User: How can a small protein grip a site where acidic side chains surround exposed hydrophobic ones? It has to cover the greasy surface without stranding charges away from water. The target is a predicted nucleotidyltransferase from Bacillota, and the binder is an 80-residue helical miniprotein.

Target: MCRKSEFNIIIEQMKKIYEKAFGENLVRIFLYGSYARGDYNEFSDIDLAAIAKGDRITLQKILEEVWDEAADLGLEYDTIISPTVIPFDEFERYKEILPYYRNIEAEGVVISA

Starting binder: QKKVFTFEEARARRLLKMSLRYLRKAKERFRKKGNPDRELIRLAEALLAISDEDIDNMSNEEVDRLFRESMNLSREMARQ

A model of the two together, with the target as the first chain:
């Protein structure tokens, strides 16, 4: 479980990791789940979703690089970081329909610029 | 052979896959310590033998159990 100061460091490092991985295709990064709601506990993962331009297959391949770096970061701070990526066109098309995307839109905290 | 997962089932499987990456890195650091407990290394290697296909074919209960085992082991290795 990380402290508040460590959480802020993790978030800033994850922004850099996502920016490096997706570059100009990166649209937005959401924090969601228990850390966004404030009901996390000692075993909660840090849930992140990037919205990025590109097709799902290509974005999932790039996500593997993000997972590798997130695992190093999570080990350093003794917390699991659970990054995912959603294609921009899919998010825009389905954000009012699919419960998962609606929840991200409604309760997510934007952490990107 | 392909299964359709709910969002929560897919998320749980992603978490297990992430936890195994975490465990692999924890094991690598642990092995470099001066007198690493070889039983912990053996346990980690057993978990790390689990494939993506194995995870996709597991029950949800088994996925959740293995996630906890992987995380507990990673933390034990980090503490020593």
């Amino acid at each position: 479980m990380c402290r508040k100061s460590e959480f802020n460091i993790i978030i800033e490092q994850m922004k850099k990791i996502y920016e490096k991985a997706f570059g100009e295709n990166l649209v937005r990064i959401f924090l969601y789940g228990s850390y966004a709601r404030g009901d996390y506990n000692e075993f909660s993962d840090i849930d992140l979703a990037a919205i990025a331009k590109g097709d799902r297959i290509t974005l999932q391949k790039i996500l593997e690089e993000v997972w590798d770096e997130a695992a190093d970061l999570g080990l350093e701070y003794d917390t699991i970081i659970s990054p995912t990526v959603i294609p921009f066109d899919e998010f825009e098309r389905y954000k009012e329909i699919l419960p998962y995307y609606r929840n991200i839109e409604a309760e997510g905290v934007v952490i990107s610029a | 052979q392909k299964k359709v997962f709910t969002f929560e089932e897919a998320r749980a499987r992603r978490l297990l896959k992430m936890s195994l990456r975490y465990l692999r890195k924890a094991k690598e650091r642990f092995r470099k310590k001066g007198n690493p407990d070889r039983e912990l290394i053996r346990l980690a290697e057993a978990l790390l033998a689990i494939s993506d296909e194995d995870i996709d074919n597991m029950s949800n209960e088994e996925v959740d159990r293995l996630f906890r085992e992987s995380m507990n082991l990673s933390r034990e290795m980090a503490r020593q």

Advisor: Every structure and outcome here is a computational prediction, not an assay result. The binder meets the site mainly through helix 1, with support from helix 4.

User: The first round is Arg21Glu/Phe67Tyr. Binder Arg21, in helix 1, pairs with target Glu64 and rests on target Trp67; binder Phe67, in helix 4, grazes target Ile80. Would this likely compromise the hold?

Advisor: Yes, likely severely, and no reliable bound arrangement emerges. Glutamate may be repelled by the acidic surface, though the two changes cannot be separated.

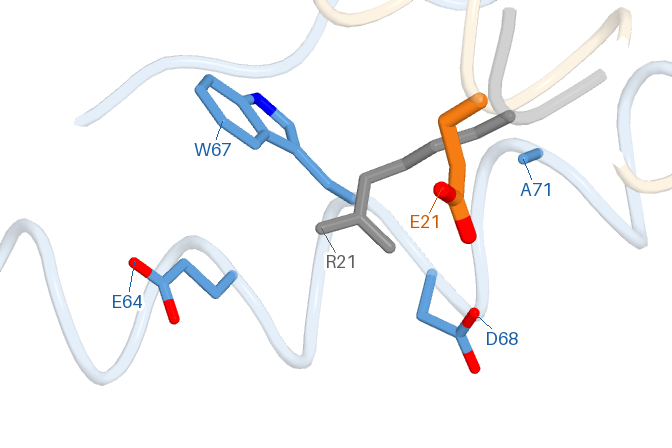
Arg21Glu is shown with the old side chain gray, the new one orange, and target Glu64, Trp67 and Asp68 blue. Dashes in these pictures mark polar contacts in a single prediction; only those that persist from model to model count as bonds in the text.

User: In helix 1, Arg14 and Met18 both lean on target Trp67, and Met18 also meets target Ala71. Should Arg14Leu/Met18Glu bind worse than the start?

Advisor: Yes, it is predicted to be far worse, with no dependable placement. Burying a carboxylate against tryptophan is one plausible cost.

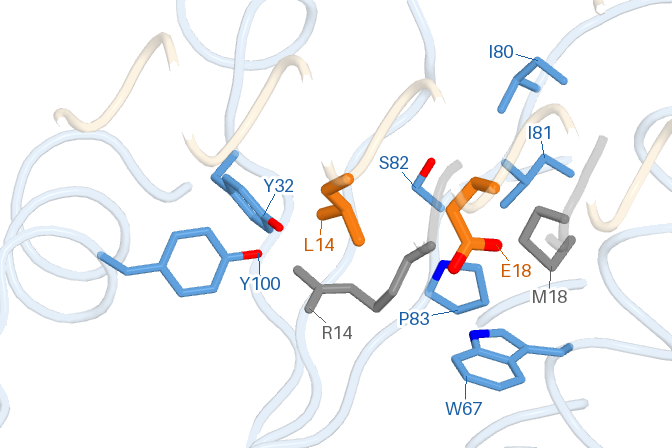
Arg14Leu/Met18Glu appears beside target Trp67, Ile80 and Ser82.

User: On the same helix, Leu15 touches target Asp45 and Arg29 touches target Leu75. Does Leu15Tyr/Arg29Met enhance predicted binding?

Advisor: No, predicted binding falls sharply. The complex is too uncertain for contacts to explain why.

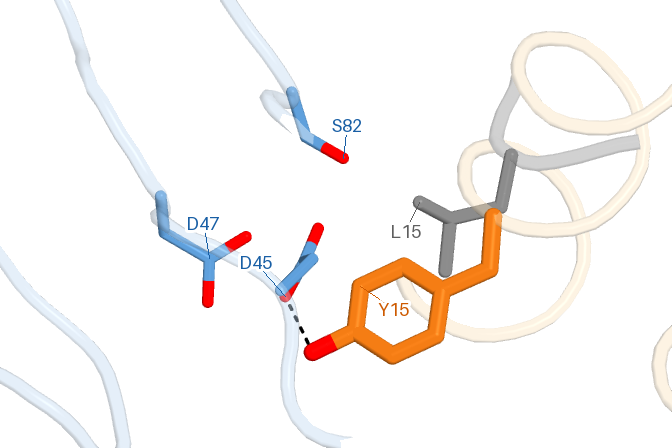
Leu15Tyr is drawn with target Asp45, Asp47 and Ser82.

User: Arg11, also in helix 1, forms salt bridges with target Asp45 and Asp47, while Met18 lies against target Trp67 and Ala71. Would Arg11Lys/Met18Ile likely loosen the hold?

Advisor: Unlikely; it would probably tighten greatly, and this becomes the working design. Lys11 keeps both bridges, Ile18 contacts target Trp67 and Ser82, and binder Arg14 gains a hydrogen bond to that serine. The shorter, branched isoleucine may seat the helix better, but either change could contribute.

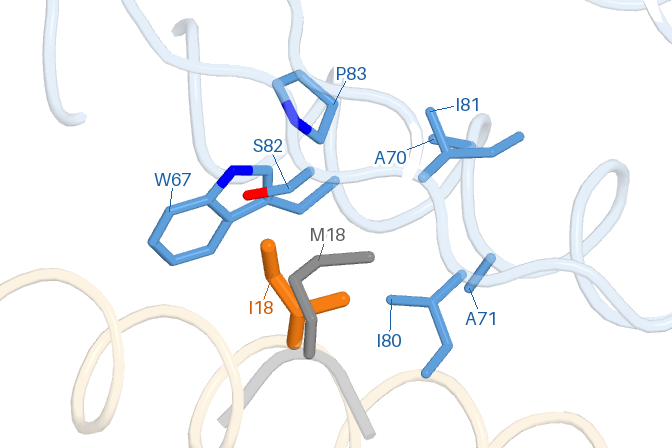
Met18Ile is shown among target Trp67, Ala71 and Ser82.

User: Arg14 now engages target Trp67 and Ser82, and Leu15 only brushes target Asp45, Ile80 and Ser82. Should Arg14Tyr/Leu15Asn bind worse than the working design?

Advisor: Yes, it should bind far worse, and no trustworthy complex emerges. A rigid ring at 14 might disrupt the serine hydrogen bond, though that is conjecture.

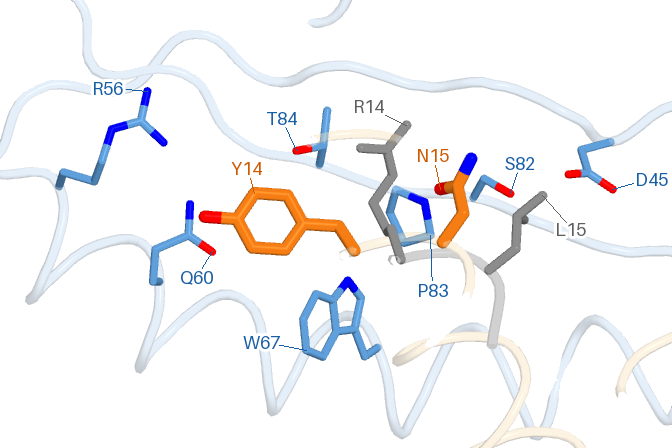
Arg14Tyr/Leu15Asn appears with target Asp45, Trp67 and Ser82.

User: With Leu15 making those light contacts and Ile18 against target Trp67 and Ser82, does Leu15Arg/Ile18Met enhance predicted binding?

Advisor: No, computed binding drops steeply. Arg15 bridges to target Asp45, and Met18 reaches target Trp67, Ala70, Ala71 and Pro83. Binder Arg14 and Arg21 also gain polar partners, so the contacts do not explain the loss.

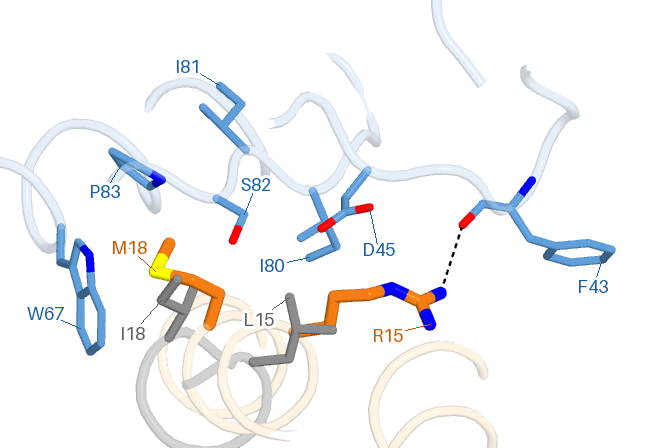
Leu15Arg/Ile18Met is drawn near target Asp45, Trp67 and Pro83.

User: Ile18Asn/Arg29Asn replaces that same isoleucine and an arginine now paired with target Asp72. Would it likely compromise the hold?

Advisor: Yes, probably by a lot. Asn18 still touches target Trp67 and hydrogen-bonds to target Ser82, and Asn29 bonds to target Asp72. However, binder Lys11 loses both salt bridges and binder Phe7 leaves target Tyr100, suggesting that the helix shifts.

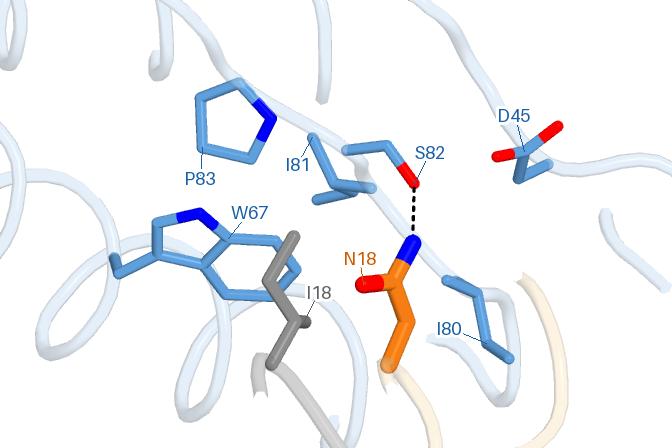
Ile18Asn is shown beside target Trp67, Ile80 and Ser82.

User: Arg21 currently meets target Trp67 and Asp68. Tyr22, next along helix 1, covers target Ala71, Gly74, Leu75 and Ile80 and hydrogen-bonds to the target backbone at Thr79 and Ile81. Should Arg21Lys/Tyr22Val bind worse?

Advisor: Yes, it is expected to bind worse. Lys21 keeps target Trp67 and pairs with target Glu64, while Val22 reaches only target Ala71 and Leu75. Valine's side chain cannot make the backbone bonds, which may be the cost.

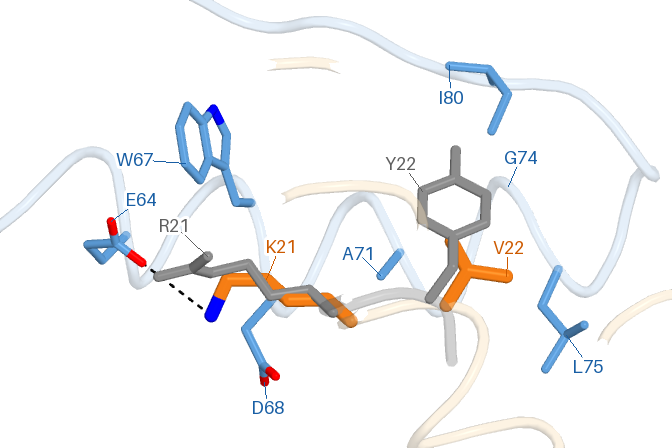
Arg21Lys/Tyr22Val appears with target Glu64, Trp67, Ala71 and Leu75.

User: Ile18 sits on target Trp67 and Ser82, whereas binder Glu28 has no lasting partner on the target. Does Ile18Met/Glu28Ala enhance predicted binding?

Advisor: No, it reduces predicted binding. Met18 again spreads over target Trp67, Ala70, Ala71 and Pro83. Since Ala28 also stays out of the interface, methionine is the likelier cause, perhaps fitting less well despite its reach.

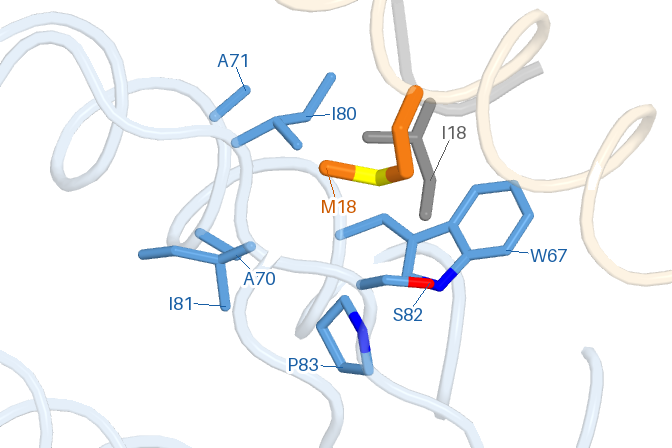
Ile18Met is drawn among target Trp67, Ala70, Ala71 and Pro83.

User: Phe7, early in helix 1, rests on target Tyr100, and Arg14 engages target Trp67 and Ser82. Would Phe7Tyr/Arg14Gln likely weaken the hold?

Advisor: Unlikely; the hold probably stays about the same, and neither change is kept. Tyr7 preserves the ring contact, and Gln14 both touches the tryptophan and bonds to the serine. Hydrogen bonding may matter more than charge at 14.

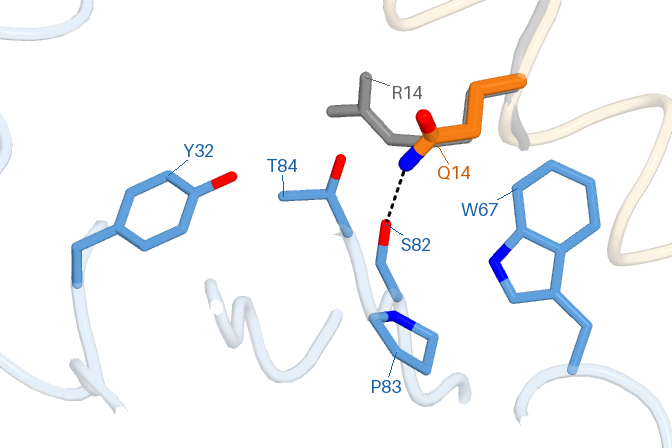
Arg14Gln is shown with target Trp67, Ser82 and Thr84.

User: Phe7Tyr/Tyr22Gln alters the ring beside target Tyr100 and the tyrosine bonded to the target backbone at Thr79 and Ile81. Should it bind worse?

Advisor: No, it should bind better, and both changes enter the working design. Tyr7 stays on target Tyr100. Gln22 retains target Ala71, Gly74 and the Thr79 backbone bond, while binder Leu15 and Ile18 settle onto target Ile80, with Ile18 leaving target Ser82. Slimmer glutamine may permit this repacking, although a contribution from Tyr7 is not excluded.

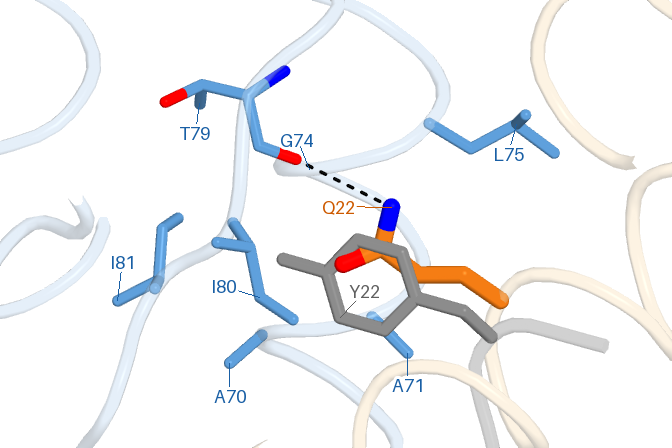
Tyr22Gln appears beside target Ala71, Gly74, Thr79 and Ile80.

User: Ile18 now touches target Trp67 and Ile80, and Gln22 bonds to target Thr79. Does Ile18Met/Gln22Tyr enhance predicted binding?

Advisor: No, modelled binding is far weaker. Tyr22 recovers both backbone bonds, but Met18 trades target Ile80 for Ala70, Ala71 and Pro83. Each return to methionine has fared worse, suggesting a poor fit, though always alongside another change.

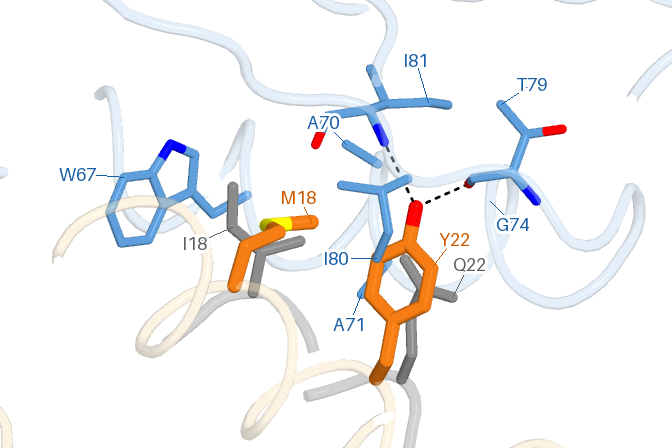
Ile18Met/Gln22Tyr is drawn with target Trp67, Ala71, Thr79 and Ile80.

User: Tyr7 contacts target Tyr100, and Leu15 lies against target Asp45 and Ile80. Would Tyr7Trp/Leu15Phe likely compromise the hold?

Advisor: Yes, likely by a wide margin. Both keep their partners and Phe15 adds target Ser82, but binder Ile18 loses target Ile80. The added bulk may wedge it away.

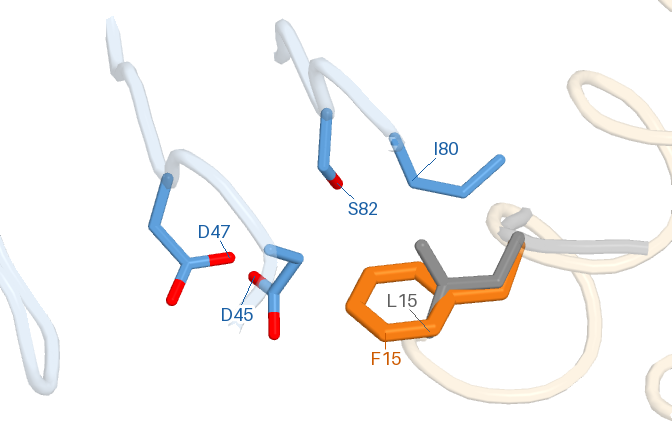
Leu15Phe is shown near target Asp45, Ile80 and Ser82.

User: Ile18Leu/Gln22Phe replaces the isoleucine on target Trp67 and Ile80 and the glutamine bonded to target Thr79. Should it bind worse?

Advisor: Yes, the prediction is worse. Leu18 meets target Trp67, Ser82 and Pro83; Phe22 covers target Gly74, Leu75 and Ile80 without a backbone bond. Binder Leu15 and Phe67 both lose target Ile80, so the new packing may displace more useful contacts.

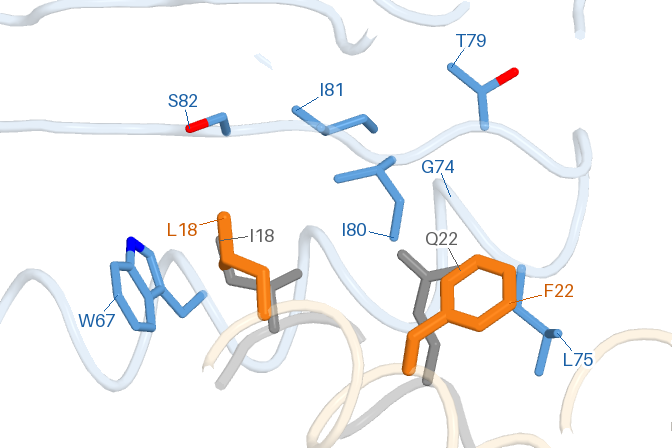
Ile18Leu/Gln22Phe appears among target Trp67, Gly74, Leu75 and Ile80.

User: Gln22 meets target Ala71, Gly74 and Thr79, and binder Ala78, in helix 4, skims target Leu75. Does Gln22His/Ala78Tyr enhance predicted binding?

Advisor: No, it greatly reduces predicted binding. Tyr78 reaches target Leu75 and Glu76, and His22 adds target Leu75 but lacks the backbone bond. Binder Leu15 and Ile18 come off target Ile80, and these losses plausibly outweigh the gains.

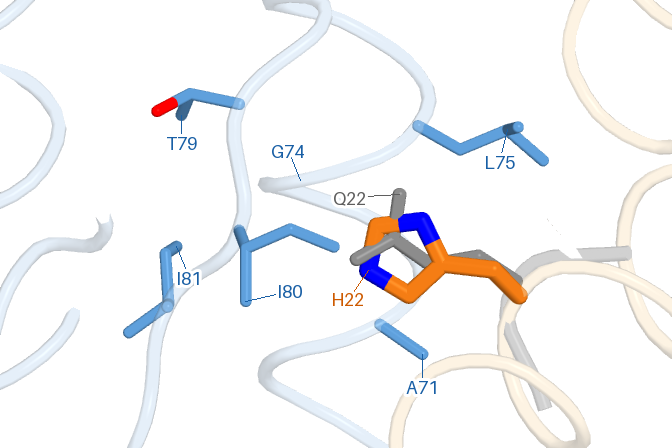
Gln22His is drawn beside target Ala71, Gly74, Leu75 and Thr79.

User: Lys25, in helix 1, lies over target Ala71 and bridges to target Asp68 and Asp72; binder Arg75, in helix 4, pairs with target Asp78. Would Lys25Tyr/Arg75Lys likely loosen the hold?

Advisor: Unlikely; the hold is probably about the same, so the working design stands. Tyr25 bonds to the backbone of target Asp68 and covers target Ala71 and Asp72, while Lys75 hardly reaches target Asp78. Binder Arg21 picks up a bridge to target Asp68, perhaps helping to offset those lost.

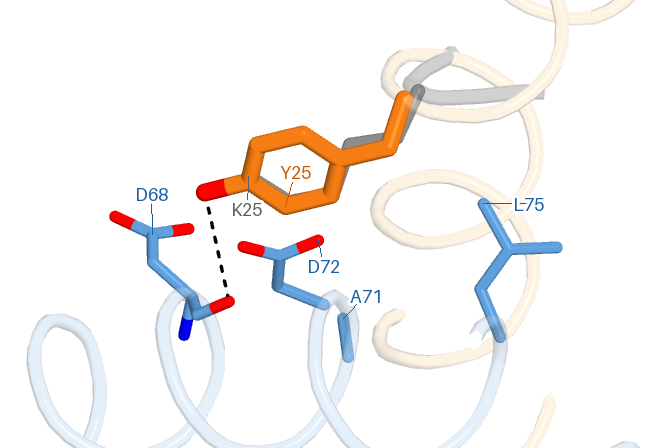
Lys25Tyr is shown with target Asp68, Ala71 and Asp72.

User: Leu15 touches target Asp45 and Ile80, and Arg75 bridges to target Asp78. Should Leu15Arg/Arg75Pro bind worse?

Advisor: Yes, it should bind worse. Arg15 only grazes the leucine's partners, Pro75 touches target Asp78 without a charge pair, and binder Lys11 loses its bridge to target Asp45. Arginine may disturb that nearby lysine, and proline may distort helix 4.

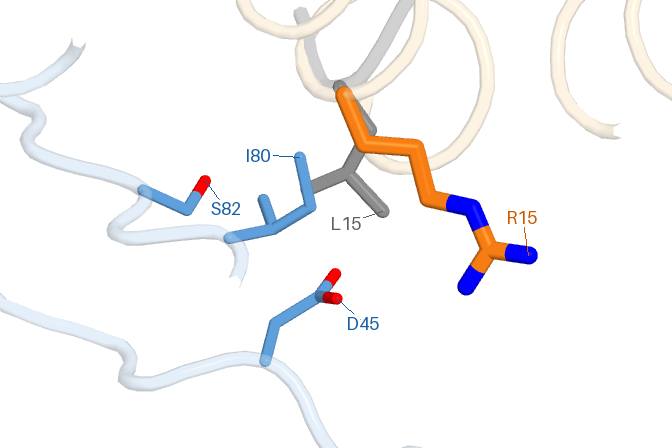
Leu15Arg appears near target Asp45, Ile80 and Ser82.

User: Which design comes out best overall?

Advisor: The one carrying Phe7Tyr/Arg11Lys/Met18Ile/Tyr22Gln. It is predicted to bind far better than the start, with a confidently modelled interface.

Final binder: QKKVFTYEEAKARRLLKISLRQLRKAKERFRKKGNPDRELIRLAEALLAISDEDIDNMSNEEVDRLFRESMNLSREMARQ

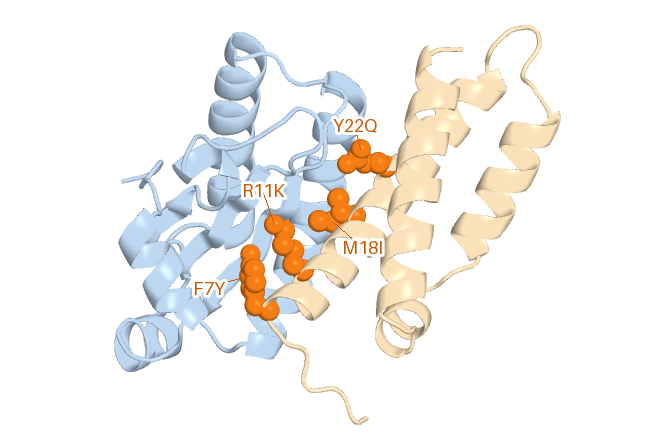
The final complex shows the target pale blue and the binder pale orange, with side chains that differ from the start as orange spheres.

User: What does this target want from a binder?

Advisor: The predictions favor compact hydrophobic side chains in the middle of helix 1: Ile18 against target Trp67 and Ile80, with Leu15 beside it. Binder Phe67 and Met71 cover that same target isoleucine from helix 4. Position 22 does best in designs where it hydrogen-bonds to the backbone of target Thr79, particularly with glutamine. Position 14 appears to want a hydrogen bond to target Ser82, from arginine or glutamine.

Around this center, they favor tyrosine or phenylalanine at 7 against target Tyr100, and lysine at 11 paired with target Asp45 and Asp47. Binder Lys25 and Arg75 complement other target acids, although their bridges seem replaceable.

From changes made in pairs, the predictions advise against acids at 18 or 21; methionine, leucine or asparagine at 18; aromatic or polar replacements at 15; and proline at 75. Extra contacts alone are a poor guide, especially when they cost the packing on target Ile80 or the salt bridges of binder Lys11.